# Interface mutations in a minibinder against a histidine phosphatase family protein

The target was a histidine phosphatase family protein from Erysipelotrichales.

Target sequence: MNIFIVRHGETEWNRIGLVQGRADNPLNENGILACKQLQTLFDQKEFQALIMSPLRRTIHTGLILTENAIVEDYRLDPRIIEKDFGISDGKPIEERHLNYPNGHAPGEESYKLVRKRMITAFKSYVKRYDKDILVISHGAAIAALMKEVSPEFDRTFVRLKNNSLTVLDGKTLEVKAFDLIGDEAAQWMKDNYK

Starting minibinder sequence: MKAILFVGQNKQSGARIFIFKQIGTDYQFNVIYKKDGSLSIILSNVGEDGDLETIELDKNTEEEYKKVAKLVKLFSDSDIDVLNADIEVEV

In silico complex, binder last:
């Protein structure tokens, strides 16, 4: 069985290059369209659960992606919410890089804590589920998870793309695919998902 | 209770999905799944060990079931496919 992980669709803050942590921004029009295009990968596919971070951008993404899927259960999981960026939230990304190059802005959640809560959540999914699941989360949160499950991805500076697909083995958490979009995601599903 | 309501539809089953995100608390969640005219109400919370725990409400014994069912009925007759709206609702 597989764990499918999707980073939420585009928001306006993504488009204009603002740090986006706990601010509860909606998908923009491009984000909604991209989710509807990605949806075709999941048509008639079966998921034991759709698990979403409790922010509207992830909830909306998950509901669009699964309109034509078979979903047994719908859940919100606060453990997979985005990294809290503290006072950097809503600021230009360049400003955070300039003012807080080590990522220690006032109120900013440590990456160690993000890694801990993400791996805790995914280990609980391994225990709870024995069929495919779909998980909707965020860029920094997914990157933190990747550092826990794959040493070859550890410490790489990684910026996941909106609507990207990552796939883990549902028993071992071994990475099967990372940060796939568009035709690459479609090809992976065709080759590996029966 | 004040909540943000998300309404989705599953076109395979014909079910409507109602997700309530509680306002004023950090991440206490009510997840509602409606399939083919039946109603399941599932509460999710984080347990002491950090594990996600879920409880399906019993329609015969839980006051929370009655409150959520009333709210779902209010929106169940609407022609809304996917609602990304900040609808504050009181139960």
């Amino acid at each position: 069985m597989n764990i499918f992980i999707v980073r939420h669709g585009e928001t306006e803050w993504n488009r204009i290059g603002l740090v986006q942590g706990r601010a509860d921004n909606p998908l923009n029009e491009n984000g909604i369209l991209a989710c509807k295009q990605l949806q075709t990968l999941f048509d008639q596919k079966e998921f034991q659960a759709l698990i979403m971070s409790p922010l509207r951008r992830t909830i909306h993404t998950g509901l669009i992606l699964t309109e034509n899927a078979i979903v047994e259960d719908y859940r919100l999981d606060p453990r997979i919410i985005e990294k809290d960026f503290g006072i950097s939230d809503g600021k230009p990304i360049e400003e955070r890089h300039l003012n807080y190059p080590n990522g220690h802005a006032p109120g900013e959640e440590s990456y160690k804590l993000v890694r801990k809560r993400m791996i805790t959540a995914f280990k609980s999914y391994v225990k709870r589920y024995d069929k495919d699941i779909l998980v909707i989360s965020h860029g920094a949160a997914i990157a933190a998870l990747m550092k826990e499950v794959s040493p070859e991805f550890d410490r790489t500076f990684v910026r996941l793309k909106n609507n990207s697909l990552t796939v883990l083995d549902g028993k071992t958490l071994e990475v099967k695919a990372f940060d796939l979009i568009g035709d690459e995601a479609a090809q992976w599903m065709k080759d590996n998902y029966k | 209770m004040k909540a943000i309501l998300f309404v989705g539809q599953n076109k395979q089953s014909g079910a409507r999905i109602f997700i309530f995100k509680q306002i004023g608390t950090d991440y206490q969640f009510n997840v509602i799944y409606k399939k083919d005219g039946s109603l399941s109400i599932i509460l999710s919370n984080v347990g002491e060990d950090g594990d996600l725990e879920t409880i399906e409400l019993d329609k015969n014994t839980e006051e929370e079931y009655k409150k959520v069912a009333k709210l779902v009925k209010l929106f169940s007759d609407s022609d809304i496919d996917v609602l990304n709206a900040d609808i504050e609702v009181e139960v």

Nothing was measured at the bench, and all structures and effects on binding are computed predictions.

## Contacts with the target loops at P54 and E67

Round 1 combined the binder mutations Q9L, in strand 1, and K21A, in strand 2, and the modelled interface deteriorated. Position 9 only grazed target E67, whether as glutamine or leucine. K21 had formed a salt bridge with target D24, lain against target P54 and hydrogen-bonded to its backbone, whereas alanine merely brushed target L76. Binder T54 also lost its packing against target R75. Removal of the long lysine was the likelier cause, although it was not tested alone. The starting design was retained.

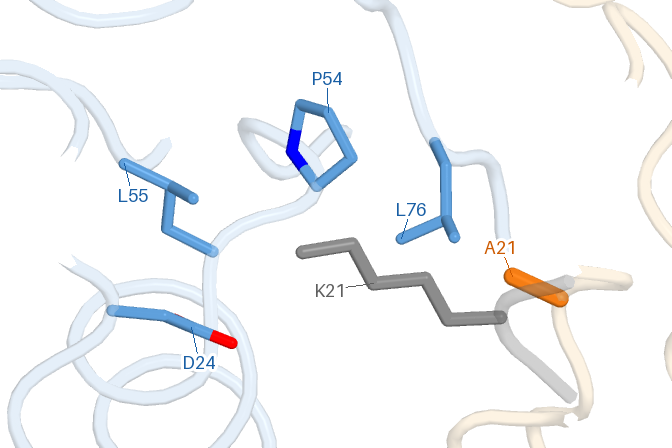
K21A is shown with the old side chain in gray, the new one in orange, and target D24, P54, L55 and L76 in blue. Here and below, any dashes link polar atoms that lie close in one sampled model; only those that persist from model to model count as bonds in the text.

In round 2, the binder loop mutation K11Q lowered predicted affinity. Glutamine preserved the packing and the backbone-to-backbone hydrogen bond with target E67, but the salt bridge to that glutamate became an ordinary hydrogen bond. The positive charge therefore seemed to supply something that a neutral amide could not, and K11 was kept.

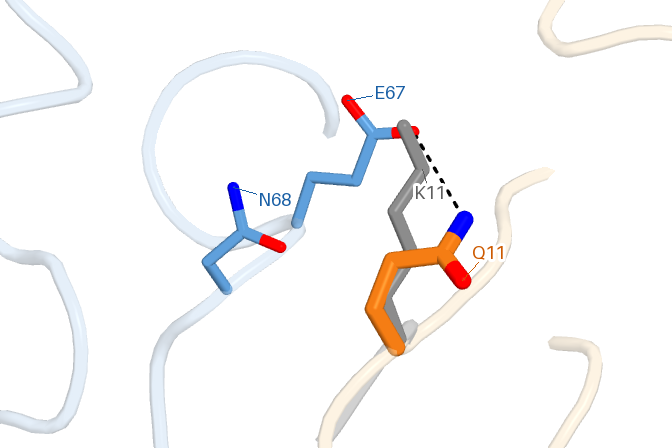
K11Q is shown beside target E67 and N68.

## Binder strand 1 along the target helix and adjoining loop

Round 3 introduced F6K in strand 1, which the calculation strongly disfavored. The phenylalanine had rested against R56 and I59 of a target helix. The variant could not be placed reliably on the target, so its contacts were unknown. Lysine plausibly suited the site poorly because it brought a positive charge next to an arginine and a hydrophobic isoleucine. The mutation was dropped.

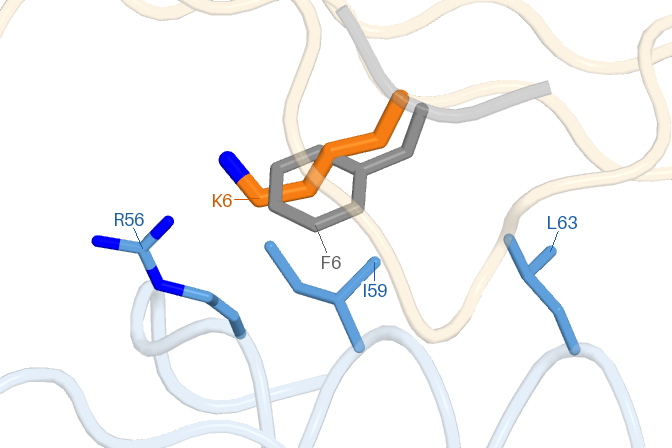
F6K is shown with target R56, I59 and L63, with the variant superimposed on the earlier design's pose.

With F6L, in round 4, predicted affinity was essentially unchanged. Leucine lay against target R56 and I59 as phenylalanine had. Elsewhere, binder Q12 gained a hydrogen bond to target Q44, and binder I19 came into contact with target I59. An aliphatic side chain could apparently stand in for the ring, but it offered no clear advantage and was not adopted.

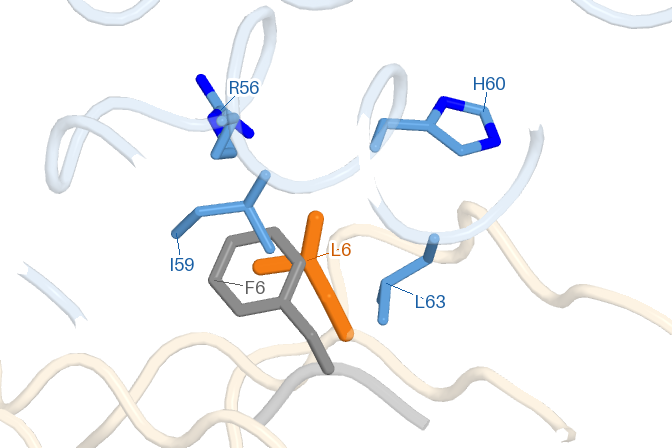
F6L is shown among target R56, I59, H60 and L63.

Round 5 tested N10F, further along strand 1, and the variant was far inferior by the score. N10 had hydrogen-bonded to the backbone of target T66 and A69, as well as to target Y74. With phenylalanine, no dependable model of the complex emerged. Its side chain cannot make those bonds and was probably too bulky for a site that suited a small amide. The starting sequence remained the best design so far.

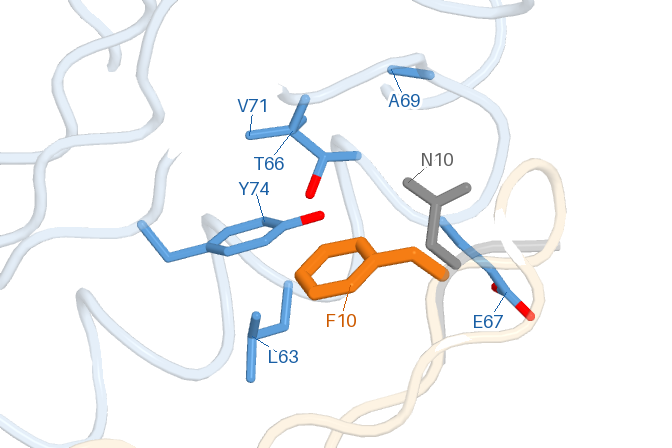
N10F is shown with target L63, T66, E67, A69, V71 and Y74.

## The target strand and loop from D73 to R79, and neighboring contacts

Round 6 paired I42K with S44N, both in binder strand 4, and the modelled interface improved. I42 had scarcely reached target D73, whereas lysine formed a salt bridge with it. S44 had no consistent partner, and asparagine made only marginal contact with target Y74 and R75. Elsewhere, binder K21 and D26 gained packing against target L76 and P78, respectively, and binder D51 formed a salt bridge with target R79. Packing was lost between binder Q12 and target A69, and between binder T54 and target R75. The charge pair at D73 offered the simplest explanation, but neither mutation was isolated. Both were carried forward.

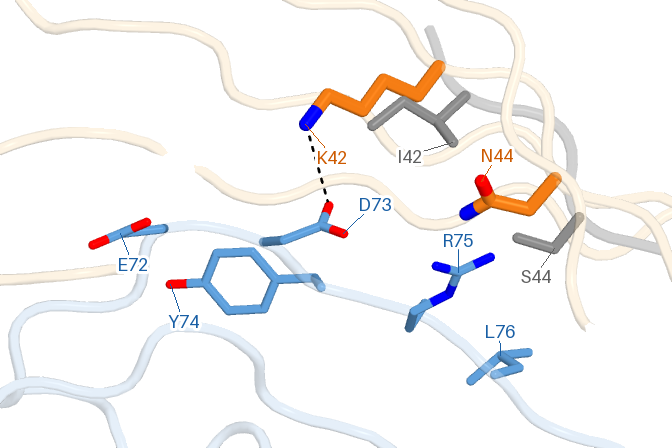
I42K and S44N are shown with target E72, D73, Y74, R75 and L76.

In round 7, D26M was added in a binder loop, and predicted affinity fell. Aspartate had rested against target P78, and methionine reached both P78 and target P54. However, binder Q28 lost its hydrogen bond to the backbone of target L76. The added nonpolar contact may have been too little to offset that loss, and D26 was retained.

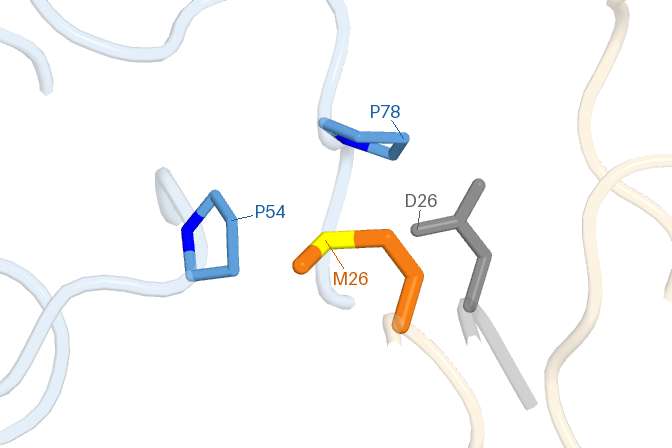
D26M is shown near target P54 and P78.

Round 8 combined G8S, in strand 1, with K21A, a pair that the calculation disfavored. Serine settled against target L63, which glycine had only skimmed. Alanine gave up the lysine's hydrogen bond to the backbone of target P54 and its packing against P54 and L76, leaving only faint contacts. Binder I4, F6 and Q12 gained packing, while binder D26 and L52 lost theirs with target P78 and R75, respectively. Both variants containing K21A had now fared worse, which pointed to the lysine's value without proving it. Neither mutation was kept.

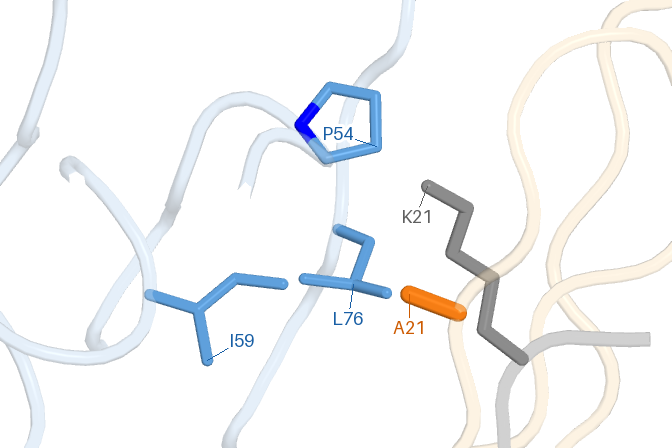
K21A is shown with target P54, I59 and L76.

Round 9 introduced K42N in strand 4 and G50W in strand 5, and the modelled interface deteriorated sharply. N42 exchanged the salt bridge with target D73 for hydrogen bonds to D73 and the Y74 backbone, plus contact with R75. G50 had hydrogen-bonded through its backbone to target R79. Tryptophan instead spread across target R75, D77, R79 and Y125 and bonded to the L76 backbone. Other packing appeared, but binder K21 and Q28 lost contacts with target L76, as did binder D26 with target P78. The broad new surface apparently did not compensate for the interactions it replaced, though the blame could not be divided between the mutations. Both were discarded.

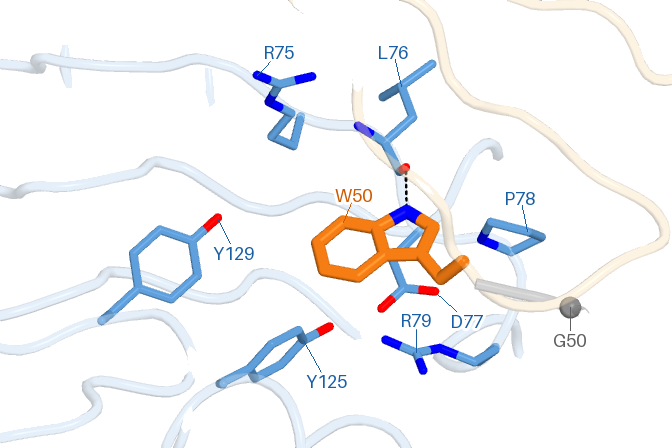
G50W is shown with target R75, L76, D77, P78, R79, Y125 and Y129, with the old binder superimposed on the new pose.

In round 10, G8P and G50A together were far inferior by the score. G8 had lightly touched target L63, and the G50 backbone had bonded to target R79, but the variant's placement was too uncertain for a comparison of contacts. Proline lacks the backbone amide hydrogen used in strand pairing, and alanine restricts conformations open to glycine, so either might have disturbed the binder's sheet. The round 6 variant remained the best design so far.

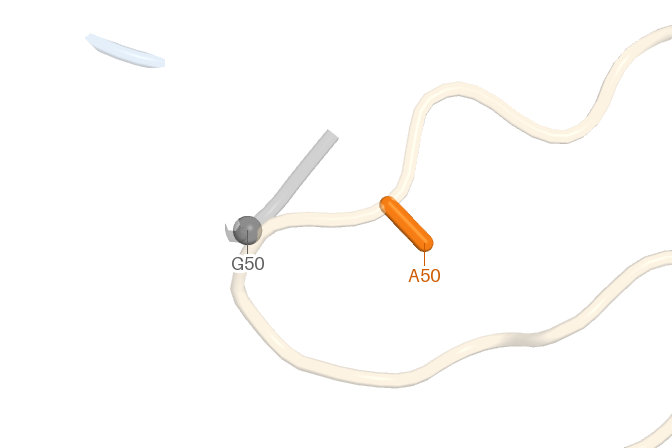
G50A is shown with the variant superimposed on the earlier design's pose and no target residue near enough to be drawn.

## The target helix and loop from R56 to N68

Round 11 tested F6Y, and predicted affinity rose. Tyrosine lay against target R56 and I59 just as phenylalanine had, so the contacts did not explain the gain. Taken with the lysine and leucine variants, the result suggested that this site preferred an uncharged, largely hydrophobic side chain and had room for a hydroxyl group. F6Y was carried forward alongside I42K and S44N.

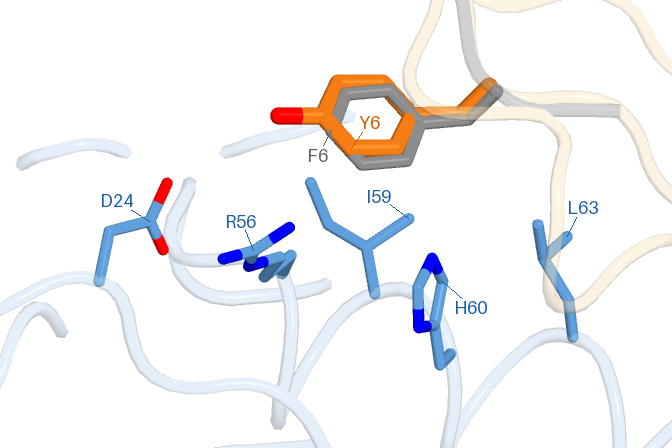
F6Y is shown with target D24, R56, I59, H60 and L63.

The single mutation G8R, in round 12, was strongly disfavored by the calculation. Where glycine had hardly met target L63, arginine lay against L63, I64 and E67 and formed a salt bridge with E67. Binder I19 also gained contact with L63. However, binder D26, L83 and D86 lost their packing against target P78, I64 and R56, respectively. A large side chain here may have shifted the binder on the helix at the expense of contacts elsewhere. Glycine was retained.

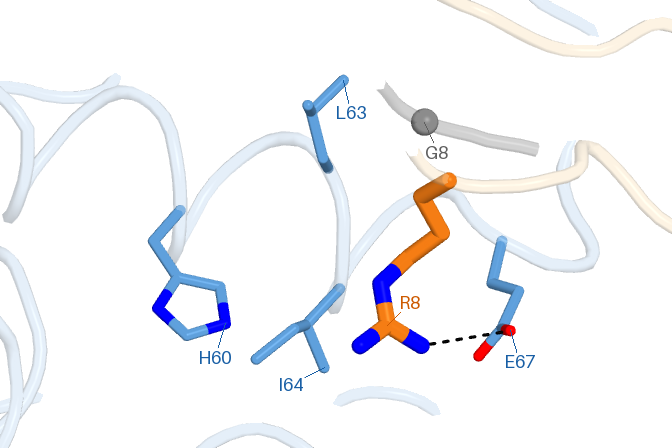
G8R is shown with target H60, L63, I64 and E67.

Round 13 combined G8R with E56K, in binder strand 5, and predicted affinity fell steeply. Binder E56 had made no persistent contact with the target, and G8 only a slight one with target L63. The variant yielded no trustworthy arrangement from which to read new contacts. G8R had been damaging enough alone to account for the result, leaving the effect of E56K unresolved. The pair was dropped.

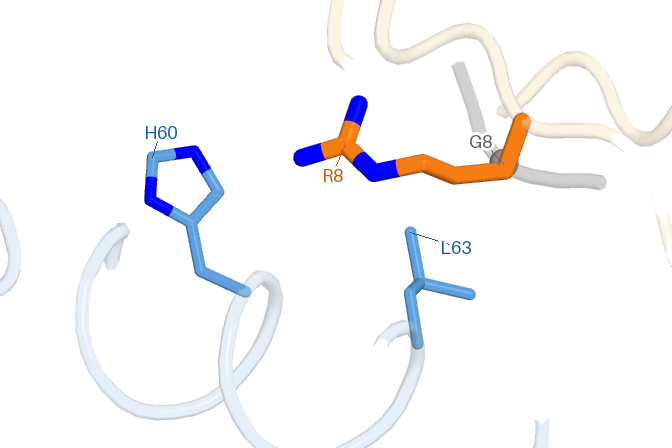
G8R is shown beside target H60 and L63.

In round 14, Q9K in strand 1 and Q12T in the following loop left the design about level by the score. Lysine, like glutamine, only grazed target E67 and formed no salt bridge. Threonine replaced the packing of Q12 against target N68 with hydrogen bonds to the N68 backbone and to target Q44. Binder V46 gained contact with target R79, while binder D86 lost its packing against target R56. These exchanges may have roughly cancelled, and neither mutation was adopted.

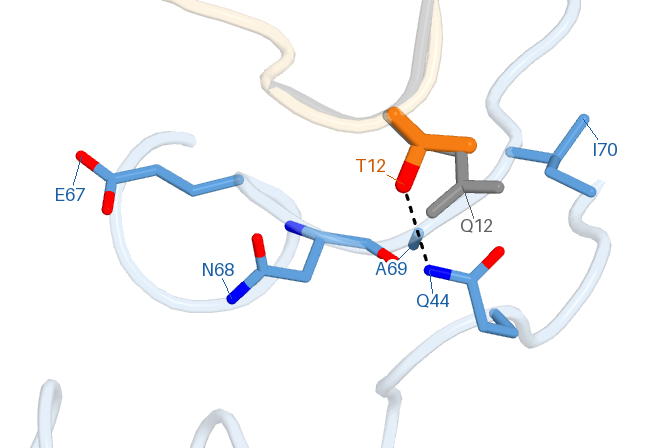
Q12T is shown with target Q44, E67, N68, A69 and I70.

Round 15 paired G8R with Q9K, and the modelled interface deteriorated markedly. Arginine again pressed against target L63 and I64 and formed a salt bridge with E67, while position 9 stayed at the fringe of that glutamate. Binder Q12 gained contact with target A69, but binder K21 and D86 lost packing against target L76 and R56, respectively. As when G8R was tested alone, bulk at position 8 was the probable cause. Neither mutation was kept.

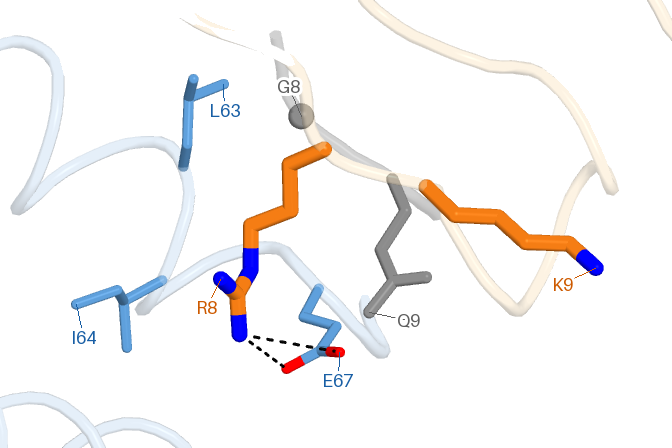
G8R and Q9K are shown with target L63, I64 and E67.

## The interface as a whole

The best design overall came from round 11 and carried F6Y, I42K and S44N. It was far superior to the starting design by the score, and its interface was predicted with confidence.

Final minibinder sequence: MKAILYVGQNKQSGARIFIFKQIGTDYQFNVIYKKDGSLSIKLNNVGEDGDLETIELDKNTEEEYKKVAKLVKLFSDSDIDVLNADIEVEV

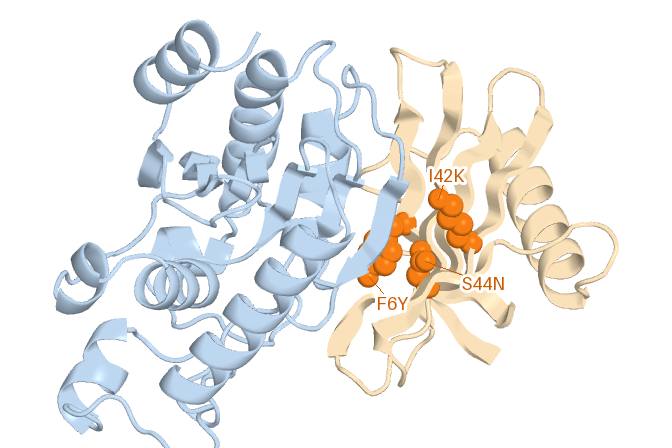
The whole final complex is shown with the target in pale blue, the binder in pale orange, and side chains that differ from the start as orange spheres.

Along the target helix and its adjoining loop, the predictions favored an uncharged, largely hydrophobic residue at binder position 6 against target R56 and I59, with tyrosine the best of those tried. They also favored the small amide of binder N10, bonded to target Y74 and the A69 backbone, and the positive charge of binder K11 opposite target E67.

Near the target strand, the preferred design paired binder K42 with target D73, set binder N44 against target R75, and kept the long K21 against target P54 and L76, although the evidence for these came from paired mutations. Binder D26 was preferred to methionine beside target P78. Binder Q28, N30, G50 and E53 supplied hydrogen bonds along target Y74 to R79, while binder I17, I19, I32, V46 and L52 provided nonpolar packing there. None of these supporting residues was mutated alone.

The predictions argued against lysine at binder position 6, a bulky ring at 10 and loss of the charge at 11. Every variant that replaced G8 or G50 also fared worse, though only G8R was isolated. Overall, the calculations favored matching the target's acidic residues with lysines that could reach them, and avoiding large side chains that gained local contacts while displacing those elsewhere.